The binder, an antibody Fv, covered two helices and an adjoining loop of a DUF1904 domain-containing protein from Fictibacillus arsenicus. This surface combined a small hydrophobic patch with charged side chains and exposed backbone.

Target sequence: MPFIRFTGFNRETLEIFAPSLIEKIATIANIQKDTIKLELHKTEPLTQSPPSIEILIFPRDQQTFDSLSSLIYEILSKYGYTNVHIFFQLLSPLLYYKNGVSIDESIYFKKFNS

Starting design: VH: QVQLQQSDAELVKPGASVKISCKASGYTFTVFWMHWAKQKPEQGLEWIGYIDPLDGETKYNEKFKGKATLTADKSSSTAYMQLNSLTSEDSAVYFCKRFVKDHWGQGTTLTVSS VL: DIQMTQSPASLSVSVGETVTITCRASENVNEGLAWYQQKQGKSPQLLVYAASNLADGVPSRFSGSGSGTQYSLKINSLQSEDFGSYYCQHYKNGRWTFGGGTRLEIK

This is the structural model for those sequences.
């Protein structure tokens, strides 16, 4: 499910590390790689702003968020991005719709664990 | 809690090879790089290189190319460093460390003596 | 390769004093710099990462600052547990370089 939105990044650099990033995020979040959406957002900053990464994701424990943030920092440091702000936007499965039907985390979980 | 458990101290003869291990627990081994460093008695730290356990990618300090070989075993969550053609200059404490957060192994003392 | 020049190499000071340790990089390291404390016989411990971010559990008397090629670690109101060795470390392109270290001793 996650949408990962990059602001203040160079496209060519993003394309270089995206495959490794996707694989490691999928591992940490225990999800399929093809559910991860990476987006480059182009903005006009009105003040000086650090590069930022907004991650829209269903609820996880704090350790998962800490690991995701650490992983992203490690990869970005290789490319000189050391002052990046990362923040999470938590979505509810009940308020996330595909083809007019919401995703219920408990129903989804029962379907794959029975 | 993250732990990096290194193999026991080694006493070896000049010209031999040694393989030092670093077993990781408390996190997903393949997500984070593993770095290695050398510290001779009463001297500073030297970076040897890293391995990405996900795909085996390595990078070495030029000083240690041909001396050190870094590998990783995903199934045992263990990183390895092999040191070849040992001399007294290789006598040191060797550490494994993750890049992000303060996660060091306890160190492995290598003594090369006739 | 990037070289890190750390100074001073050693320092004798009393409890309660303020100490500043510096690292100069041979090129711009874009705040990709950390500070470590090492007690005798132990692994180094992270104090500061990304030039100015205090690591979890590190007392507020420690602070890091700097940009470009010049960085500093400051210890306000030195405590007896602060004696030991200190290292700066830069990280860029997956590579690490350590400073030569500073031994902080009781006067």
């Amino acid at each position: 499910m996650p949408f990962i939105r990059f602001t203040g990044f160079n496209r060519e650099t993003l394309e270089i590390f995206a495959p490794s990033l996707i694989e490691k995020i999928a591992t940490i979040a225990n999800i399929q790689k093809d559910t991860i959406k990476l987006e480059l957002h182009k903005t006009e900053p009105l003040t000086q702003s650090p590069p930022s990464i907004e991650i829209l994701i269903f609820p996880r424990d704090q350790q998962t968020f800490d690991s995701l943030s650490s992983l992203i920092y490690e990869i970005l440091s290789k490319y000189g991005y050391t002052n990046v702000h990362i923040f999470f936007q938590l979505l509810s499965p009940l308020l996330y719709y595909k083809n007019g039907v919401s995703i219920d985390e408990s129903i989804y979980f029962k379907k794959f664990n029975s | 809690q993250v732990q990096l458990q290194q193999s026991d101290a080694e006493l070896v003869k000049p010209g031999a090879s040694v393989k030092i291990s670093c077993k990781a627990s408390g996190y997903t081994f393949t997500v984070f790089w593993m770095h290695w460093a050398k510290q001779k008695p009463e001297q500073g730290l030297e970076w040897i290189g890293y391995i990405d356990p996900l795909d085996g990618e390595t990078k070495y300090n030029e000083k240690f190319k041909g001396k050190a070989t870094l590998t990783a075993d995903k199934s045992s969550s263990t990183a390895y460093m092999q040191l070849n053609s040992l001399t007294s200059e290789d006598s040191a404490v060797y550490f494994c460390k993750r890049f992000v957060k303060d996660h060091w192994g306890q160190g492995t003392t290598l003594t090369v003596s006739s | 390769d990037i070289q890190m020049t750390q100074s001073p190499a050693s320092l004798s000071v009393s409890v309660g004093e303020t100490v500043t340790i510096t690292c100069r990089a041979s090129e711009n390291v874009n705040e990709g710099l950390a500070w470590y404390q090492q007690k005798q016989g132990k692994s180094p411990q992270l104090l500061v990462y990304a030039a100015s971010n205090l690591a979890d559990g590190v007392p507020s008397r420690f602070s890091g600052s700097g940009s470009g090629t010049q960085y500093s670690l400051k210890i306000n109101s030195l405590q007896s547990e602060d004696f030991g060795s200190y290292y700066c470390q830069h990280y860029k392109n997956g590579r690490w370089t350590f400073g030569g270290g500073t031994r902080l001793e009781i006067k």

All structures and binding effects were computed rather than measured, and may be mistaken. Numbering is sequential along each chain, not by an antibody scheme. Binder residues are marked heavy or light, and all others belong to the target.

Initially, heavy Val31 and Phe32 covered the patch around target Ile28 and Leu71, while heavy Asp52 and Glu57 formed salt bridges with Lys24 and Lys78, respectively. Heavy Phe99 and light Tyr91 met Tyr73 and Ser77. Each round began from the best design so far, termed the parent.

## Round 1

Heavy F32L replaced a ring resting on Ser70 and Leu71, and light N93D an amide grazing Ser77 and Lys78. Predicted affinity was essentially unchanged, and the parent was kept. The leucine retained both contacts and added Glu74, but light Asn30 lost its backbone hydrogen bond to Thr82, so gains and losses may have cancelled.

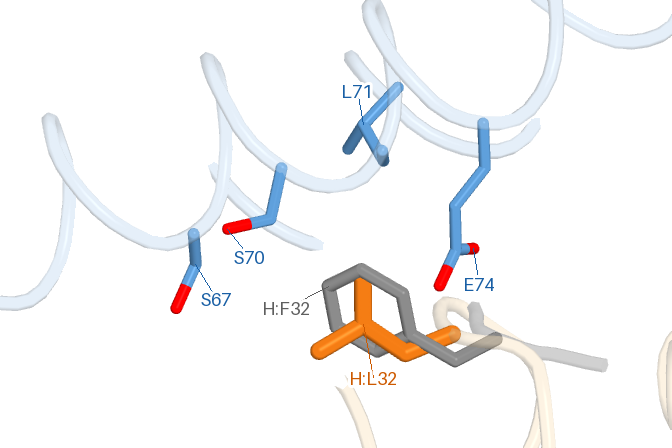
Heavy F32L near target Ser70, Leu71 and Glu74, with the old side chain gray, the new one orange and the target blue. Only one of the repeated predictions is pictured each time, with dashes for its possible hydrogen bonds; a bond that most other predictions lack is treated as absent in the text.

## Round 2

Heavy T28V altered a residue at the edge of Thr27 and Ile28, and heavy W33Y a ring lying against Glu74 and Lys78. The pair was predicted to stabilize the complex and was carried forward. The tyrosine preserved the packing and the backbone bond to Glu74 while adding a hydrogen bond to Lys78, and light Asn30 gained one to Thr82. These bonds may explain the gain, as the valine only brushed Thr27.

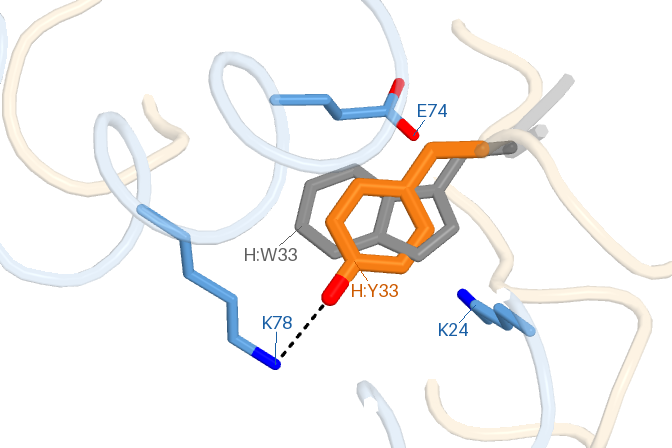
Heavy W33Y with target Lys24, Glu74 and Lys78.

## Round 3

Heavy F32V shrank the side chain covering Ser70 and Leu71, while light K92Y replaced a lysine skimming Ser77 and Thr82. Affinity was expected to be greatly reduced, and the parent stood. The variant could not be placed reliably. Valine may have been too short to cover Leu71, although neither substitution was tested alone.

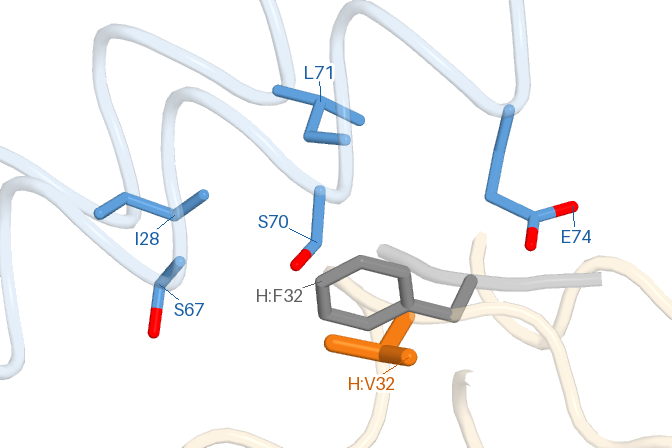
Heavy F32V with target Ile28, Ser70 and Leu71.

## Round 4

Heavy L54M changed a residue lying on Glu23 and Lys24. Light N93D replaced an asparagine hydrogen-bonded to the backbones of Ser77 and Gly80. Expected to enhance affinity, the two substitutions entered the parent. The methionine kept the same partners, and the aspartate kept only the Ser77 bond. The contacts did not explain the gain, though flexible methionine may have fitted the two long side chains better.

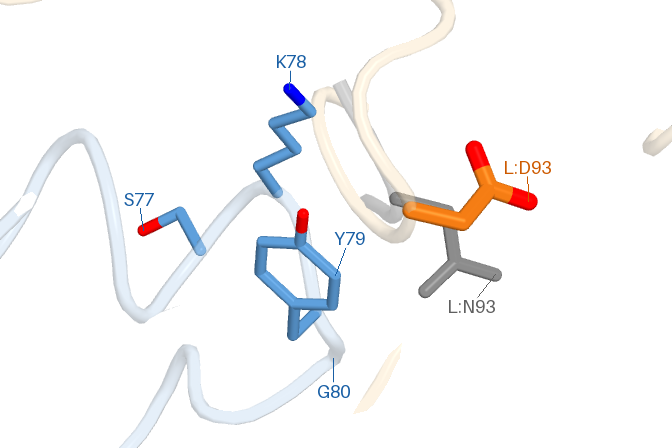
Light N93D with target Ser77, Lys78 and Gly80.

## Round 5

Heavy V31S replaced a valine nestled against Lys24, Thr27 and Ile28, and light G32D a glycine whose backbone bonded to Thr82. Strong destabilization was predicted, and both were dropped. The serine lost Thr27, and light positions 30 and 32 lost their hydrogen bonds to the target loop. Reduced nonpolar cover and crowding at the former glycine were both plausible causes.

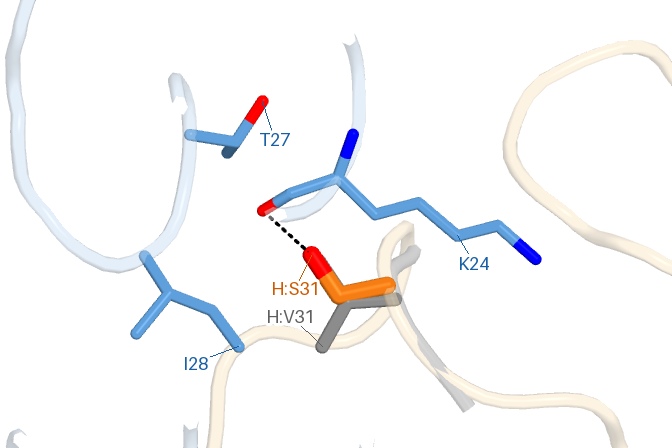
Heavy V31S with target Lys24, Thr27 and Ile28.

## Round 6

Light N30D altered an asparagine bonded to Gly80 and Thr82, and light K92N a lysine resting on Gly80. The pair was expected to reduce affinity sharply and was discarded. The new asparagine bonded to Tyr73, but the bonds from light position 30 vanished, as did that between light Asp93 and Ser77. Aspartate's side chain cannot donate a hydrogen bond to a backbone carbonyl, which probably contributed.

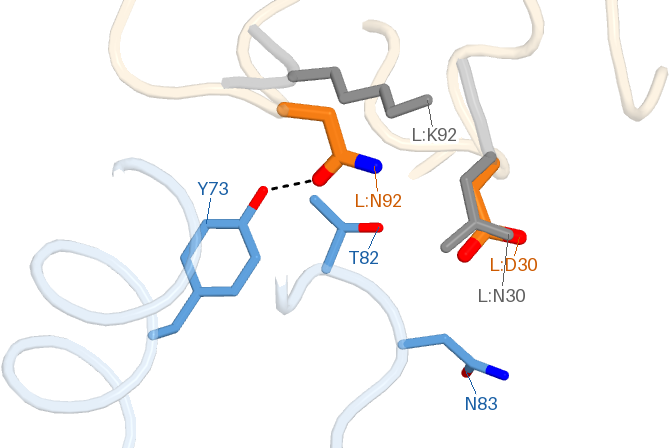
Light K92N and N30D with target Tyr73, Thr82 and Asn83, the parent overlaid on the new pose.

## Round 7

Heavy P53L replaced a proline with no lasting target contact, and heavy K101G a lysine that only brushed Ser70. The complex was predicted to be much less stable, so the parent remained. Neither new residue engaged the target, leaving the loss unexplained by contacts. Removing proline and adding glycine may have loosened the binding loops.

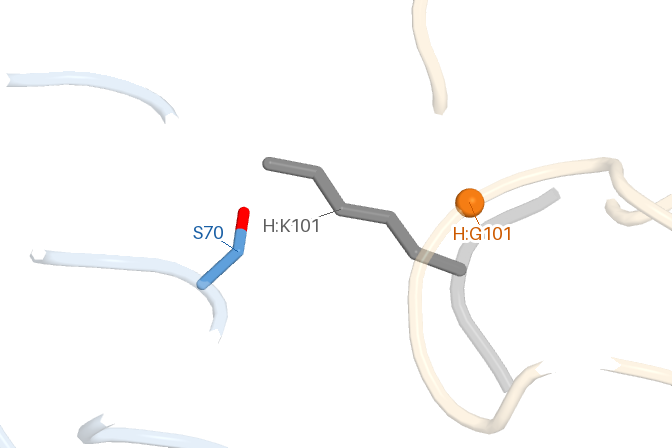
Heavy K101G with target Ser70.

## Round 8

Heavy F32W enlarged the ring on Ser70 and Leu71, and light G32L added bulk where glycine had bonded to Thr82. They were predicted to destabilize the complex and were not retained. The tryptophan kept both partners, and the leucine exchanged the bond for packing against Ser77 and Thr82. Heavy Tyr33 lost its backbone bond to Glu74, suggesting that the extra volume displaced neighbors.

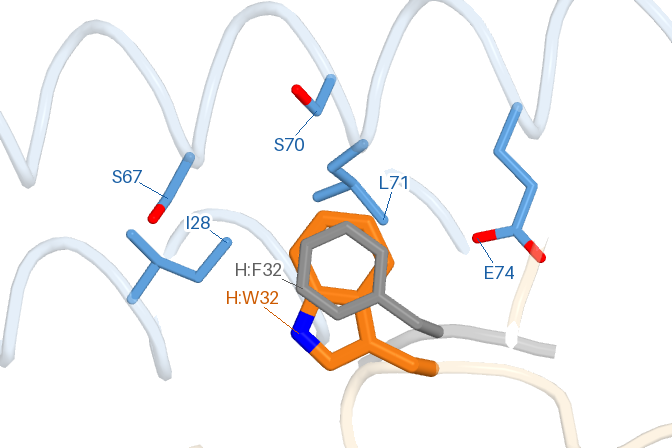
Heavy F32W with target Ser70, Leu71 and Glu74.

## Round 9

Heavy D52N neutralized the partner of Lys24, while light G94L replaced a glycine loosely adjoining Ser77 and Lys78. A large reduction in affinity was expected, and the parent was kept. No dependable binding geometry emerged. Loss of the salt bridge was a likely cause, though the leucine could also have contributed.

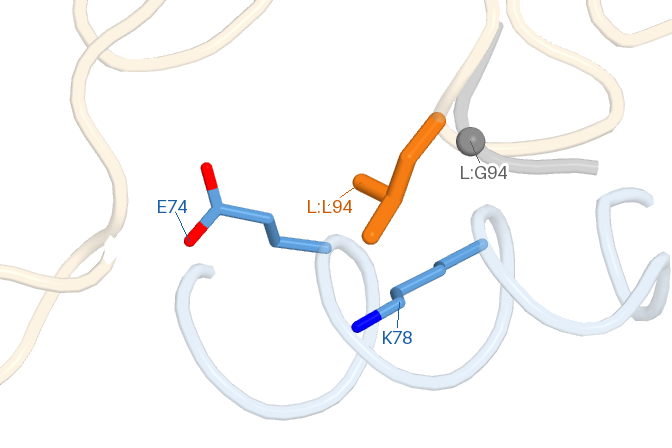
Light G94L with target Glu74 and Lys78, the variant overlaid on the parent's pose.

## Round 10

Heavy Y33K removed the ring spanning Glu74 and Lys78, and light K92L replaced the lysine on Gly80. Predicted to destabilize the complex severely, the pair was set aside. The variant's placement was uncertain, but a positive charge near Lys24 and Lys78 might have added repulsion to the loss of aromatic packing.

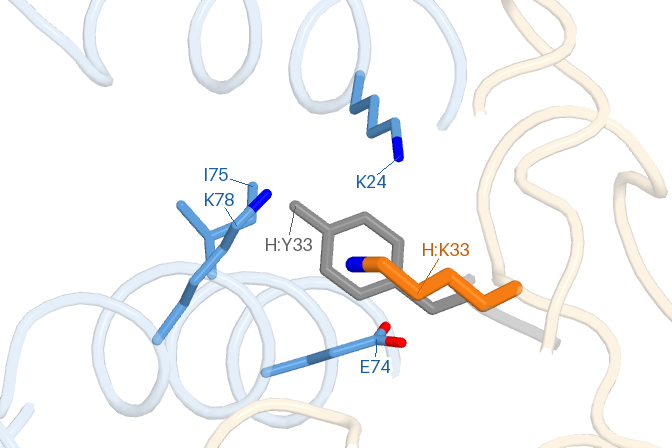
Heavy Y33K with target Lys24, Glu74 and Lys78.

## Round 11

Heavy V31D introduced a charge where valine met Lys24, Thr27 and Ile28. Heavy F99Y added a hydroxyl to the ring against Tyr73, Glu74 and Ser77. Together they were expected to reduce affinity greatly, and neither was kept. The complex could not be modelled with confidence, perhaps because either polar group was costly to bury.

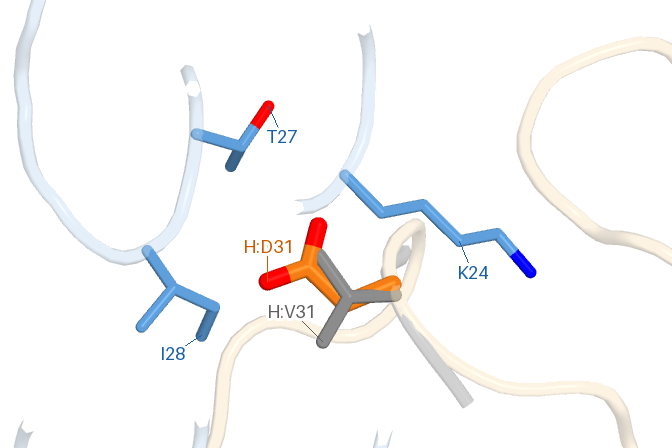
Heavy V31D with target Lys24, Thr27 and Ile28, the variant overlaid on the parent's pose.

## Round 12

Heavy V31T and F32L altered the neighbors covering Lys24, Thr27, Ile28, Ser70 and Leu71. The prediction was a strongly destabilized complex, and the parent stayed. The threonine lost both packing and a backbone bond with Lys24, while the leucine traded Ser70 for Glu74. Since heavy F32L had been tolerated in round 1, suspicion fell mainly on the polar threonine.

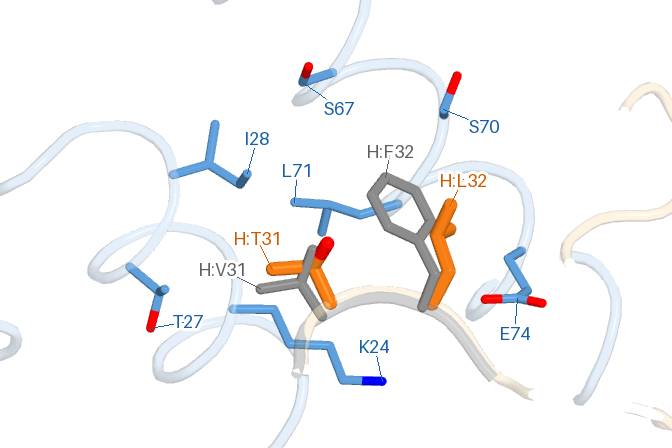
Heavy V31T and F32L with target Lys24, Ile28, Ser70 and Leu71.

## Round 13

Light K92Y replaced the lysine on Gly80, and light D93G the aspartate whose backbone paired with that of Ser77. The substitutions were expected to enhance affinity and defined a new parent. Both contacts persisted, while hydrogen bonds from heavy Tyr33 to Lys78 and from light Gly32 to Thr82 disappeared. Contacts thus did not account for the gain, though glycine may have eased backbone strain. In hindsight, heavy F32V was the likelier liability in round 3.

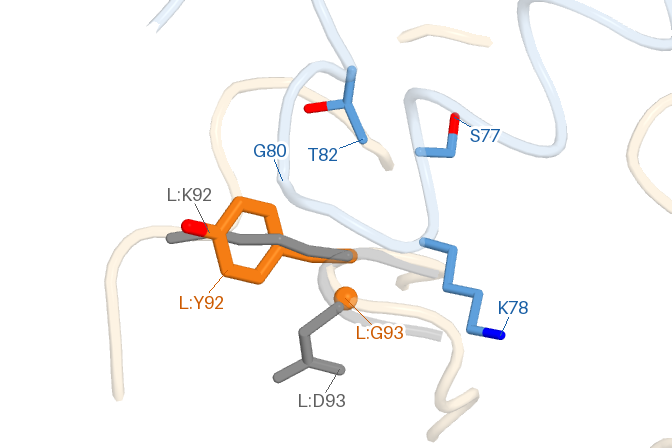
Light D93G and K92Y with target Ser77, Gly80 and Thr82.

## Round 14

Heavy Y50L removed a hydrogen bond to Lys78, and heavy D52L the salt bridge to Lys24. Destabilization was predicted, and the parent was retained. Heavy Leu50 made no steady contact, heavy Leu52 lay against Lys24 and Leu71, and heavy Val31 lost its hold on Lys24. New contacts, including a bond from heavy His35 to Glu74, apparently failed to compensate.

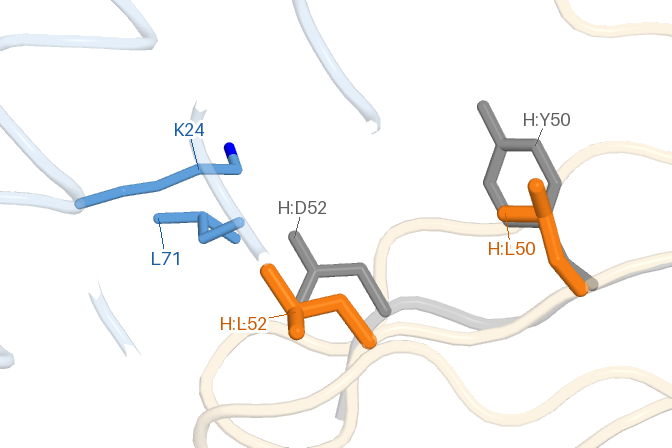
Heavy D52L and Y50L with target Lys24 and Leu71, the parent overlaid on the new pose.

## Round 15

Light Y92I replaced the ring on Gly80, and light G93E the glycine bonded to Ser77. The pair was expected to reduce affinity and was dropped. The glutamate made backbone bonds to Ser77 and Lys78, but the isoleucine left Gly80, and light Val29 and Tyr91 lost contacts with Thr82. A looser grip on the target loop probably outweighed the added bonding.

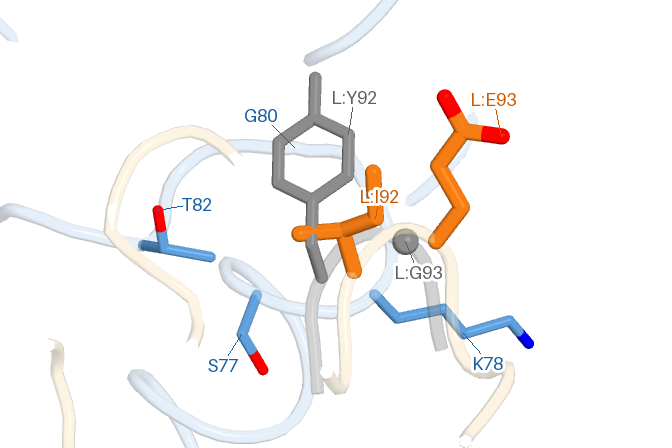
Light G93E and Y92I with target Ser77, Lys78, Gly80 and Thr82.

## Round 16

Light E31Q and G94L changed residues on the fringe of the interface, the first near Thr82 and Asn83, the second near Ser77 and Lys78. Predicted stability hardly moved, so the parent remained. The glutamine bonded to Asn83 and the leucine settled against Glu74 and Lys78, without evident benefit. This tolerance pointed to heavy D52N as the main cost in round 9.

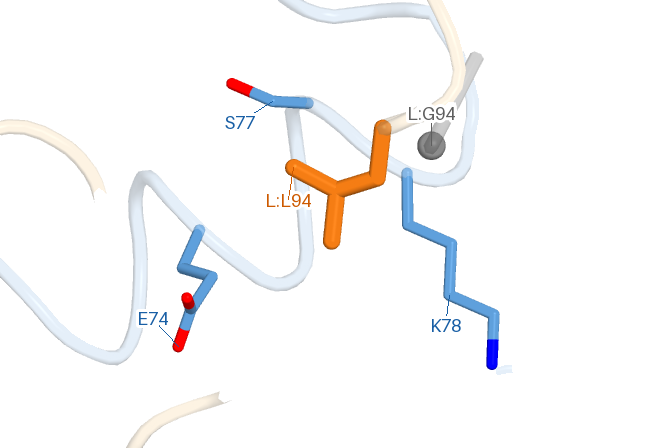
Light G94L with target Glu74, Ser77 and Lys78.

## Round 17

Heavy V28G removed a side chain that by then rested on Ile28, and heavy D52Y replaced the acid paired with Lys24. Expected affinity fell steeply, and both were rejected. No reliable pose was obtained, but the result fitted a need for negative charge at heavy position 52, possibly compounded by lost packing.

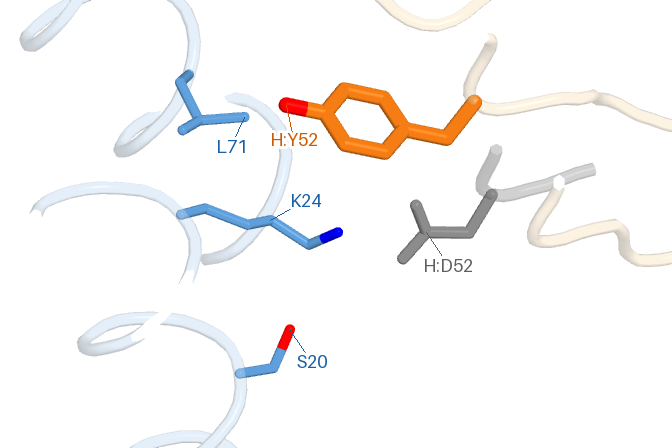
Heavy D52Y with target Ser20, Lys24 and Leu71.

## Round 18

Heavy Y33Q replaced the ring against Glu74 and Lys78, and light N30L the asparagine bonded to Gly80 and Thr82. They were predicted to destabilize the complex greatly and were not adopted. The glutamine bonded to both of the ring's partners but lost the packing, while the leucine merely leaned on Gly80. Either loss could have been responsible.

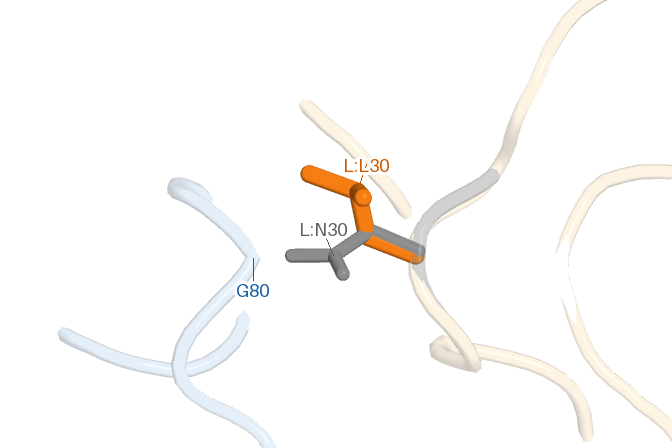
Light N30L with target Gly80, the parent overlaid on the new pose.

## The resulting design

The best design arose in round 13 and carried heavy T28V, W33Y and L54M with light K92Y and N93G. It was predicted to form a far more stable complex than the starting design, with a confidently modelled interface.

Final sequence: VH: QVQLQQSDAELVKPGASVKISCKASGYVFTVFYMHWAKQKPEQGLEWIGYIDPMDGETKYNEKFKGKATLTADKSSSTAYMQLNSLTSEDSAVYFCKRFVKDHWGQGTTLTVSS VL: DIQMTQSPASLSVSVGETVTITCRASENVNEGLAWYQQKQGKSPQLLVYAASNLADGVPSRFSGSGSGTQYSLKINSLQSEDFGSYYCQHYYGGRWTFGGGTRLEIK

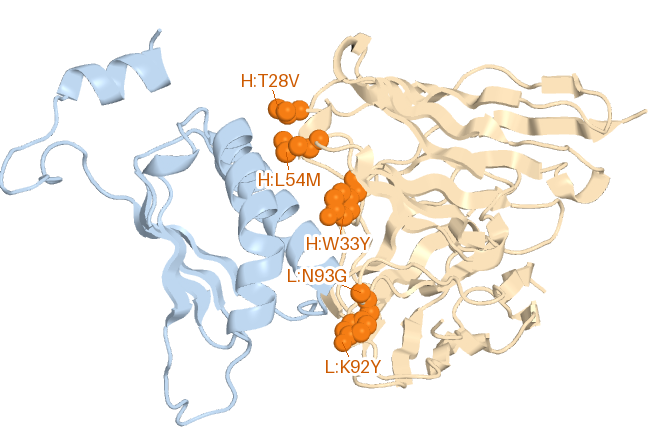
The final complex, with the target pale blue, the binder pale orange and side chains differing from the start as orange spheres.

Because substitutions came in pairs, preferences at single positions remained inferences. On the helices, the predictions favored nonpolar heavy Val31 against Ile28, phenylalanine or possibly leucine at heavy position 32 over Leu71, and aromatic heavy Tyr33 and Phe99 around Glu74. They also favored acidic partners for the target lysines, especially heavy Asp52 for Lys24. Heavy Glu57 paired with Lys78 but was never varied.

Along the target loop, they favored the amide of light Asn30, glycine at light position 32, and light Tyr92 together with light Gly93. They disfavored pairs that made heavy position 31 polar, removed the ring at heavy 33 or the charge at heavy 52, or broke the hydrogen bonds of light Asn30, even when new contacts formed elsewhere.